Researcher: The target is a zinc ribbon domain-containing protein from Duganella guangzhouensis, possibly just one domain of it, and the binder is a nanobody.

Target sequence: MRKCPSCAEVVKAEAVVCRFCQRELPAIEAPVKTQAQYEEEMLILMDKYSIFFDGFNYFYKKEKFPTFAAALEQAKAA

Starting nanobody: DVQLQASGGGSVQAGGSLRLSCVASQNISSIFQMGWYRQVPGSQRERVALIRRDETNYAGSVEGRFTISRDNAKNSIYLQMNNLKPEDSAVYYCRAFTRRSYWGQGTQVTVSS

The predicted pose of the binder on its target:
């Protein structure tokens, strides 16, 4: 639920038009992480799960993975 | 930017030892990961050893013979290379991973039979 910015009546959050004043409502935008936020989250997970990166591949213990997601999946399963 | 200066290369006979050093221009305690790589002509640079705080990761070909270490007070990492073999001959590079990656200049290691 959200308030219409024009008339302050309560409308459904997904509504496109206010049913009270007939004005167009602003689009609801999901939060978008920046590239820096994604990179920082990855570094935190690498540290937590002991995943190393050599510039091309990711390593968990002695296993090599082409993607971070694959290495993380293996590290979480252990 | 992180500036890295590698040193300690040289010539040694097979079975010998060398210790490489890499000095960073900033506090290495704030650097997420550092490591040593090596390259022979015609090949890609390959991982030799990686270090983070209290964890290390080695290439299989050097495990048990090489030891990576760090000294935060000297802003340096080291590679102790024991029982050297001719196939260890390469240019060795240190690398720092922050949000970006930085390379040092190479230092040549030559192991004679």
């Amino acid at each position: 639920m959200r308030k219409c910015p024009s008339c302050a009546e309560v409308v459904k959050a997904e509504a496109v038009v206010c049913r009270f004043c007939q004005r167009e409502l602003p689009a609801i935008e999901a939060p978008v992480k920046t590239q820096a936020q994604y990179e920082e989250e990855m570094l935190i997970l690498m540290d937590k799960y002991s995943i190393f990166f050599d510039g091309f591949n990711y390593f968990y213990k002695k296993e090599k993975f082409p993607t971070f997601a694959a290495a993380l999946e293996q590290a979480k399963a252990a | 930017d992180v500036q890295l200066q590698a040193s300690g290369g040289g010539s040694v006979q097979a079975g010998g030892s060398l210790r490489l050093s890499c000095v960073a221009s900033q506090n290495i305690s704030s650097i997420f990961q550092m490591g040593w790589y090596r390259q022979v002509p015609g090949s890609q640079r390959e991982r030799v050893a990686l270090i983070r705080r209290d964890e290390t990761n080695y290439a299989g070909s050097v495990e048990g013979r090489f030891t990576i270490s760090r000294d935060n007070a000297k802003n340096s990492i080291y590679l102790q290379m024991n029982n050297l073999k001719p196939e260890d001959s390469a240019v060795y590079y240190c690398r720092a991973f922050t949000r970006r990656s930085y390379w040092g200049q190479g230092t040549q290691v030559t192991v004679s039979s």

Where is the site?

Modeller: It covers a helical stretch from target A36 to D47, the following loop from S50 to F56, and nearby F59, K61 and K62. Both chains are numbered sequentially, without an antibody scheme. All structures here, and all verdicts on binding, come from computation and not measurement.

Researcher: With the starting nanobody as the reference, what does R to L at position 52 do?

Modeller: Predicted affinity falls. This CDR2 arginine forms a salt bridge with target D47, hydrogen-bonds to the backbone of target M46 and I51, and lies against target F52. Leucine can supply none of those polar bonds, which probably explains why the variant has no reliable placement.

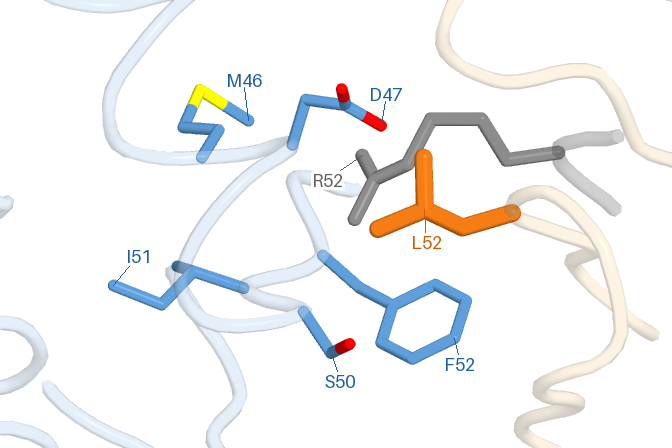
R to L at position 52 near target M46, D47, I51 and F52, with the old side chain gray, the new one orange and target residues blue. Throughout, dashed lines are the polar contacts of just the one model drawn; the text follows the consensus of the predictions, so the two can differ.

Researcher: And F to M at position 32 with R to I at position 52?

Modeller: That is a poorer predicted binder, with an uncertain pose. F32 in CDR1 rests on target L43 and M46. Methionine stays hydrophobic there, while isoleucine removes the arginine's charge. That loss alone could account for the result, though the two effects aren't separated.

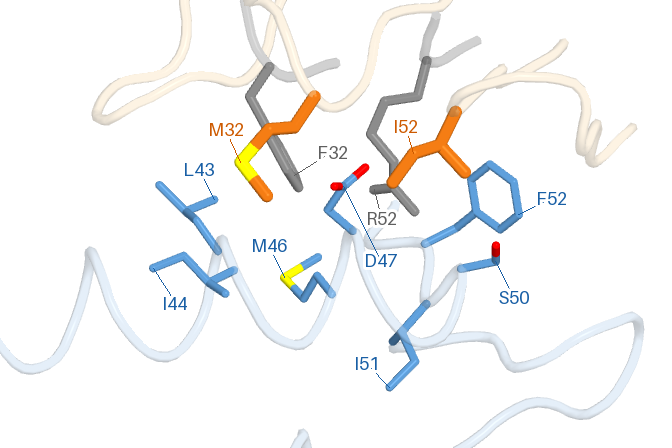
F to M at position 32 and R to I at position 52, near target L43, M46, D47 and F52.

Researcher: What about I to V at position 51 with E to D at position 55?

Modeller: Predicted affinity drops. In CDR2, binder I51 only grazes target F52, while E55 contacts it and hydrogen-bonds to target S50. Both side chains lose a carbon, but without a dependable pose, the contacts can't show which matters.

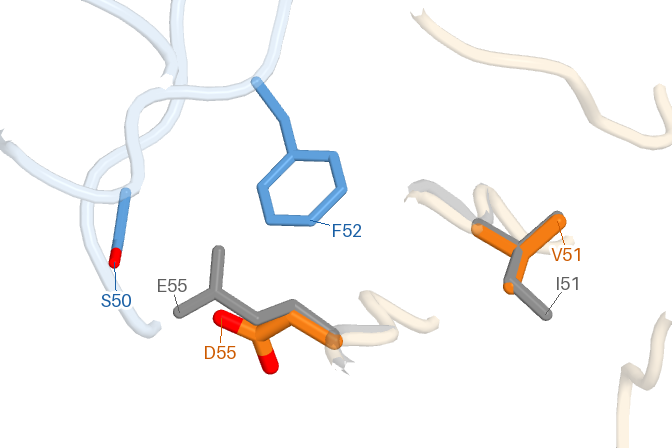
I to V at position 51 and E to D at position 55, overlaid on the reference pose beside target S50 and F52.

Researcher: How does R to Y at position 52 fare?

Modeller: It is a far poorer predicted binder, and its placement is unresolved. Tyrosine can donate a hydrogen bond but cannot pair a charge with target D47. Like leucine and isoleucine, it seems to lack the long, positive side chain this spot suits.

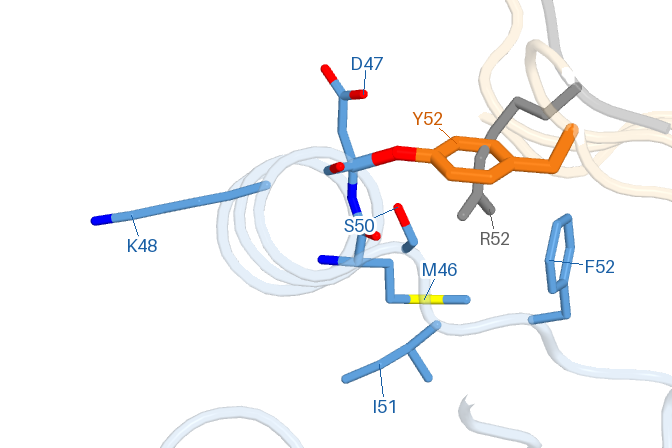
R to Y at position 52, near target M46, D47, I51 and F52.

Researcher: And F to N at position 32?

Modeller: Predicted affinity rises, and this becomes the reference. Asparagine keeps contact with target L43 but leaves M46. Binder R52 now packs against M46 and stops bonding to its backbone, and binder E55 loses its hydrogen bond to target S50. A smaller, polar residue may sit more comfortably near the acidic target D47, though these contacts don't clearly explain the gain.

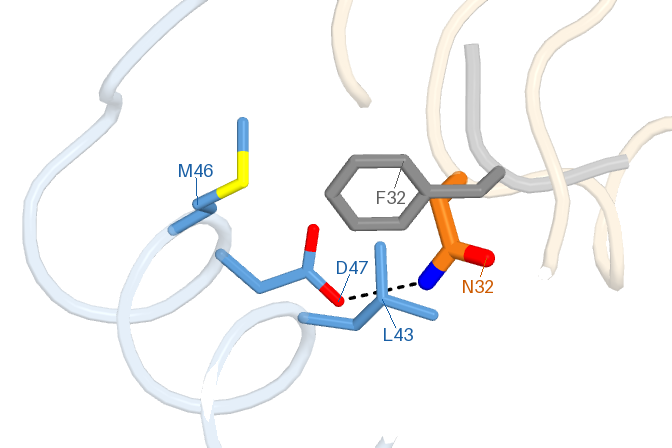
F to N at position 32, beside target L43, M46 and D47.

Researcher: What follows from L to K at position 50 with R to S at position 95?

Modeller: Predicted affinity falls sharply, and no convincing pose emerges. L50 in CDR2 lies against target F52 and D54, and R95 in CDR3 hydrogen-bonds to that aspartate's backbone. Lysine puts charge into a packing contact, and serine is probably too short for the bond. Either could hurt.

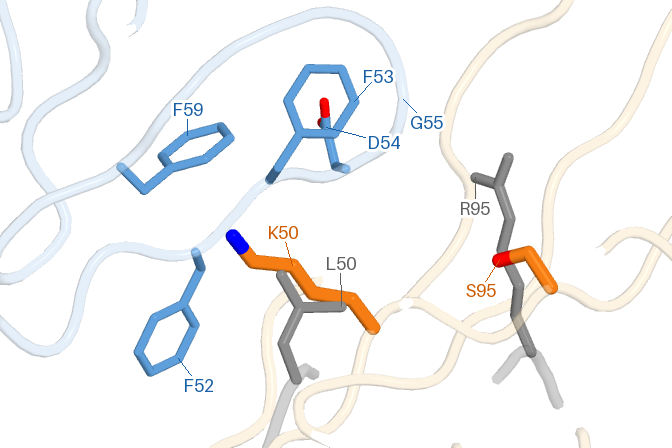
L to K at position 50 and R to S at position 95, near target F52, F53 and D54.

Researcher: Take L to R at position 50 with T to V at position 56.

Modeller: The result is a much poorer predicted binder, with no settled orientation. T56 in CDR2 only brushes target F52, so suspicion falls more on the long, charged arginine replacing leucine against that ring, although this step doesn't isolate it.

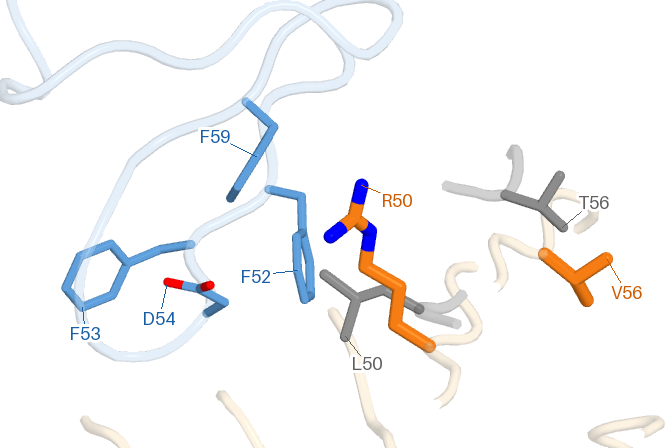
L to R at position 50 and T to V at position 56, near target F52, D54 and F59.

Researcher: What about Q to Y at position 33 with R to W at position 99?

Modeller: There is a large fall in predicted affinity. Q33 in CDR1 lies on target F52 and hydrogen-bonds to the backbone of target F53. R99 in CDR3 forms a salt bridge with target E39 in this reference. Bulky rings may disrupt both polar contacts, but the pose is too uncertain to tell.

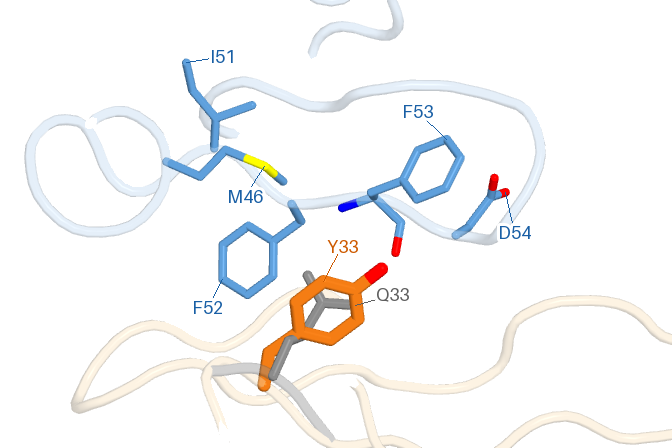
Q to Y at position 33, overlaid on the reference pose near target F52, F53 and D54.

Researcher: And L to Y at position 50 with F to Y at position 97?

Modeller: Predicted affinity drops steeply, leaving no trustworthy pose. F97 in CDR3 rests on target F53 and D54, and tyrosine adds a hydroxyl there. At binder position 50 it brings a whole ring, which may crowd target F52 and D54. Their shares of the loss are unknown.

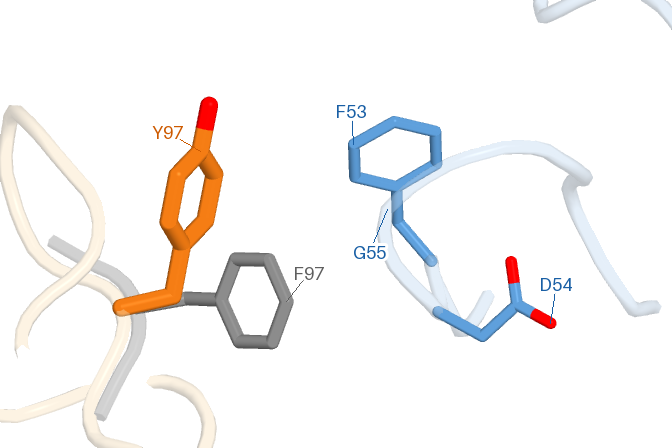
F to Y at position 97, overlaid on the reference pose beside target F53, D54 and G55.

Researcher: How about E to S at position 55 with T to V at position 98?

Modeller: This pair makes a far poorer predicted binder, which can't be placed with confidence. E55 lies against target S50 and F52, while T98 in CDR3 hardly reaches target L43. Serine gives up length and charge, and valine might alter the CDR3 shape, so the cause remains open.

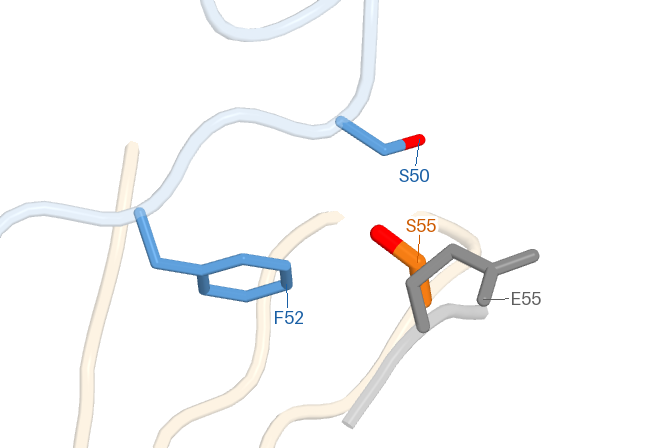
E to S at position 55, beside target S50 and F52.

Researcher: What does Q to L at position 33 do alone?

Modeller: Predicted affinity falls a long way, and the pose becomes unreliable. Leucine could in principle pack against target F52, but its side chain cannot hydrogen-bond to the backbone of target F53. The glutamine's amide therefore looks important, which also fits the earlier tyrosine variant.

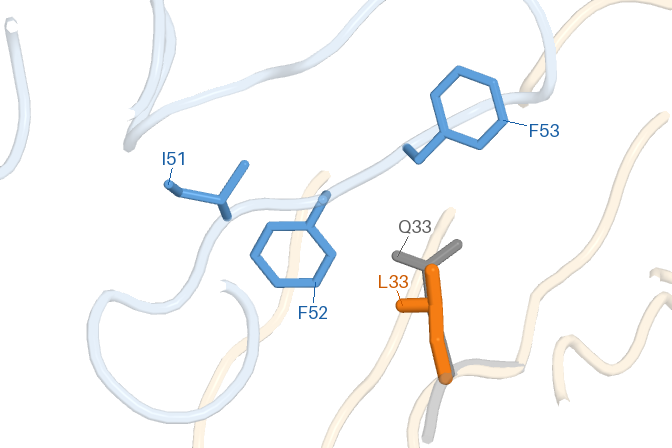
Q to L at position 33, overlaid on the reference pose beside target I51, F52 and F53.

Researcher: And L to F at position 50 alone?

Modeller: That is a much poorer predicted binder too, with no clear docking position. Phenylalanine is hydrophobic like leucine, so greasiness isn't sufficient. The space against target F52 and D54 appears to demand a particular shape.

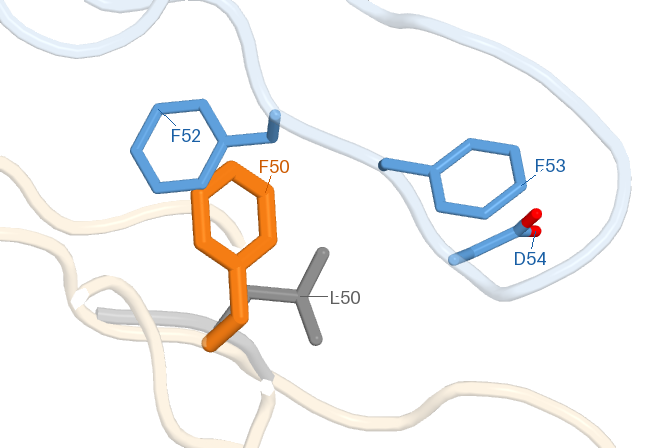
L to F at position 50, overlaid on the reference pose beside target F52, F53 and D54.

Researcher: What about E to D at position 55 with F to W at position 97?

Modeller: It is a better predicted binder and takes over as the reference. Aspartate leaves target F52 but keeps touching target S50 and regains the hydrogen bond to it. Tryptophan lies on target F53 and D54, as phenylalanine did, with a broader ring. Either could help. Aspartate also appeared in an earlier losing pair, so its effect may depend on the surrounding residues.

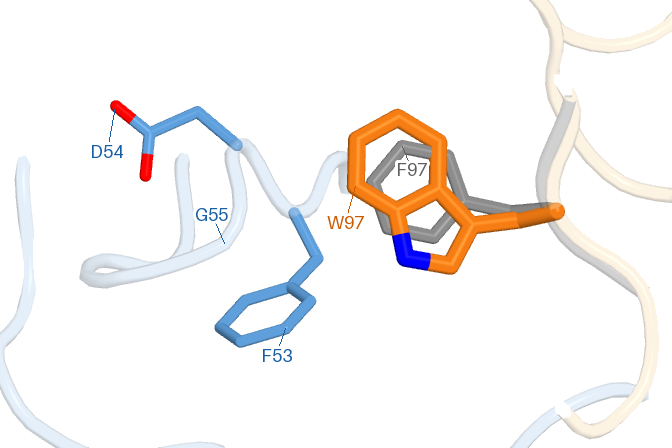
F to W at position 97, beside target F53, D54 and G55.

Researcher: And L to I at position 50 with R to K at position 95?

Modeller: Predicted affinity falls heavily. Both swaps look conservative, yet no firm pose remains. Isoleucine branches closer to the backbone and may fit differently against target F52 and D54. Lysine keeps the charge but may miss arginine's bond to the target D54 backbone. Neither is isolated here.

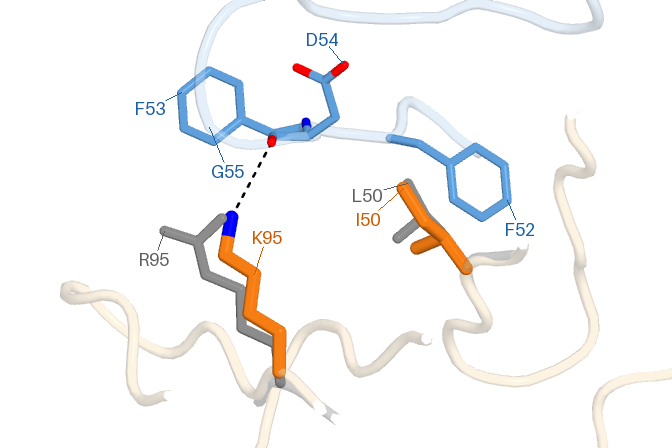
L to I at position 50 and R to K at position 95, near target F52, F53 and D54.

Researcher: What does T to F at position 56 do?

Modeller: Predicted affinity is about the same, so the reference stays. Phenylalanine skims target F52 just as threonine does, which suggests the added bulk lies mostly outside the interface.

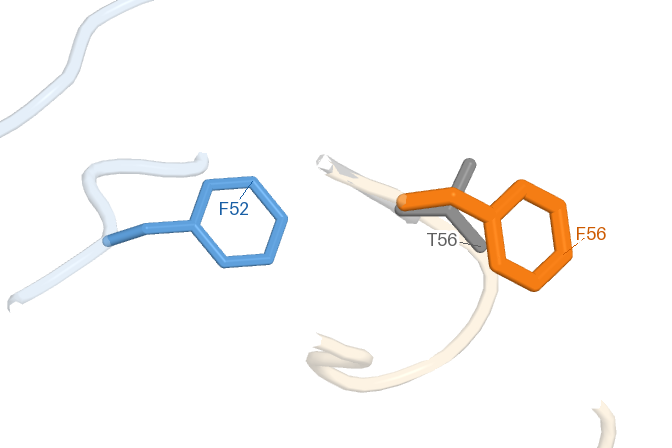
T to F at position 56, beside target F52.

Researcher: How does L to Y at position 50 fare with T to S at position 56?

Modeller: It is a far poorer predicted binder, and its orientation is in doubt. Binder position 56 is peripheral and has just tolerated a large change. The likelier cause is tyrosine disturbing leucine's fit against target F52 and D54.

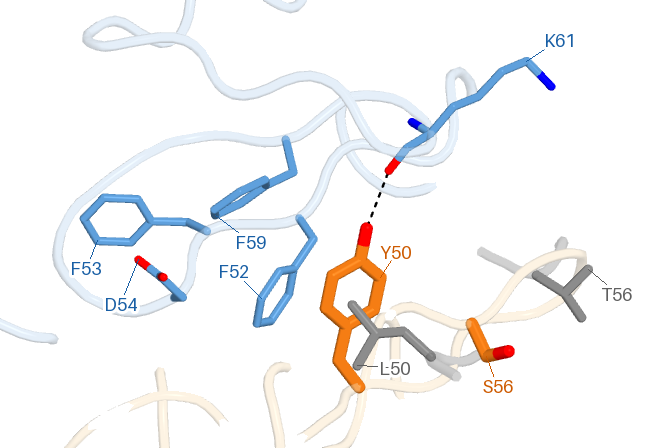
L to Y at position 50 and T to S at position 56, near target F52, D54 and F59.

Researcher: And L to N at position 50 with R to Y at position 99?

Modeller: Predicted affinity plunges, with no credible pose. R99 only skirts target A36, E39 and L43 in this reference. Asparagine is about leucine's size but polar, so it plausibly suits target F52 less well, though the tyrosine may contribute.

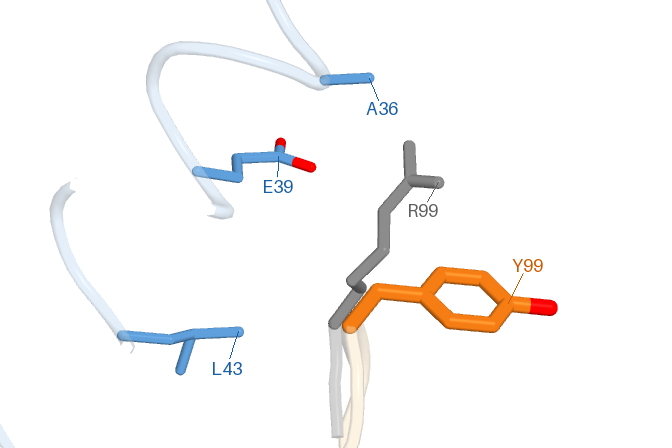
R to Y at position 99, overlaid on the reference pose near target A36, E39 and L43.

Researcher: What about S to T at position 30?

Modeller: Predicted affinity holds roughly steady, and the mutation isn't kept. Neither residue makes a lasting contact with the target from this CDR1 position, so the extra methyl group has little to act on.

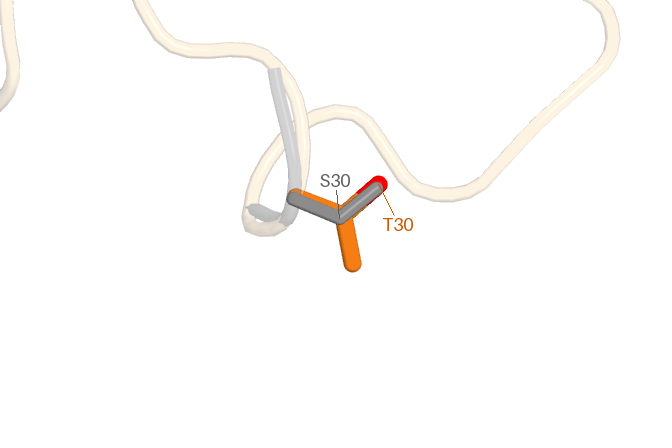
S to T at position 30, with no target residue near enough to draw.

Researcher: And T to F at position 56 with W to M at position 97?

Modeller: Predicted affinity rises, making this the reference. Binder F56 again only skims target F52. Methionine keeps contact with target F53 but leaves D54. Elsewhere, binder R99 settles against target L43, and framework Y37 loses its hydrogen bond to the target D54 backbone. Since the phenylalanine alone changed little, methionine is the likelier source of the gain, perhaps because its flexibility lets CDR3 adjust.

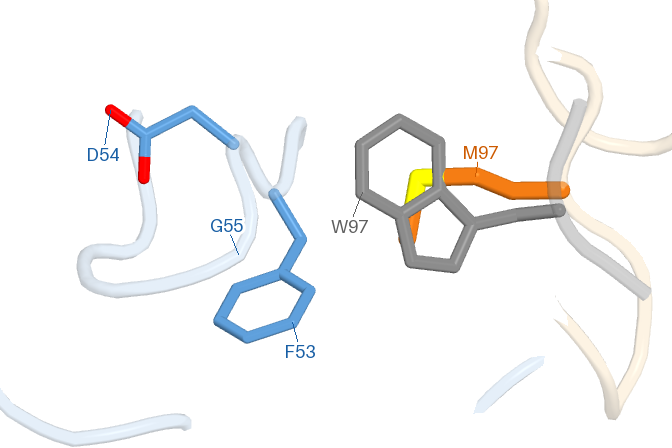
W to M at position 97, beside target F53, D54 and G55.

Researcher: Which design comes out best overall?

Modeller: That one, carrying N32, D55, F56 and M97. It is a far better predicted binder than the start, although its modelled interface is only moderately confident.

Final nanobody: DVQLQASGGGSVQAGGSLRLSCVASQNISSINQMGWYRQVPGSQRERVALIRRDDFNYAGSVEGRFTISRDNAKNSIYLQMNNLKPEDSAVYYCRAMTRRSYWGQGTQVTVSS

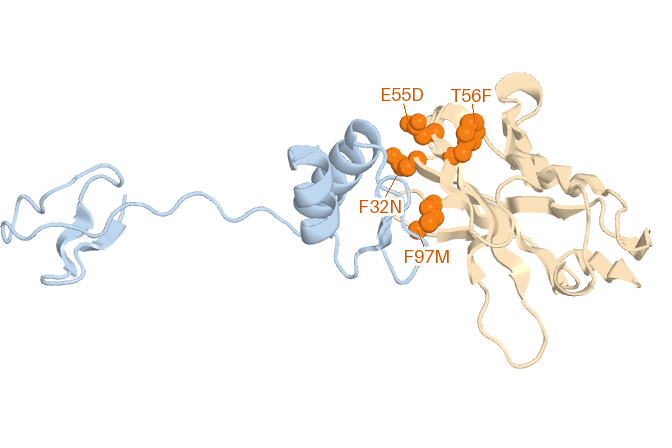
The final complex, with the target pale blue, the binder pale orange and side chains that differ from the start as orange spheres.

Researcher: So what does this target want from a binder?

Modeller: The predictions favor close packing around target F52, with polar bonds to the neighbouring backbone. Single mutations support three binder residues most directly: leucine at 50 against that ring, glutamine at 33 bonding to the target F53 backbone, and arginine at 52 pairing with target D47. Binder R95 bonds to the target D54 backbone and seems worth keeping, though it never changes alone.

Around that core, they favor a small polar residue at binder position 32, where the final asparagine hydrogen-bonds to target D47. Aspartate at 55 suits target S50, and a hydrophobic side chain at 97, preferably methionine, suits target F53. In the final model, binder R99 and E63 also form salt bridges with target E39 and K62 respectively, while the binder's Y37, R47 and N57 add contacts across target D54, F59 and K61.

Binder positions 30 and 56 look tolerant. The predictions argue against removing the charge at binder position 52, losing the amide at 33, or replacing leucine at 50, even with another hydrophobic residue.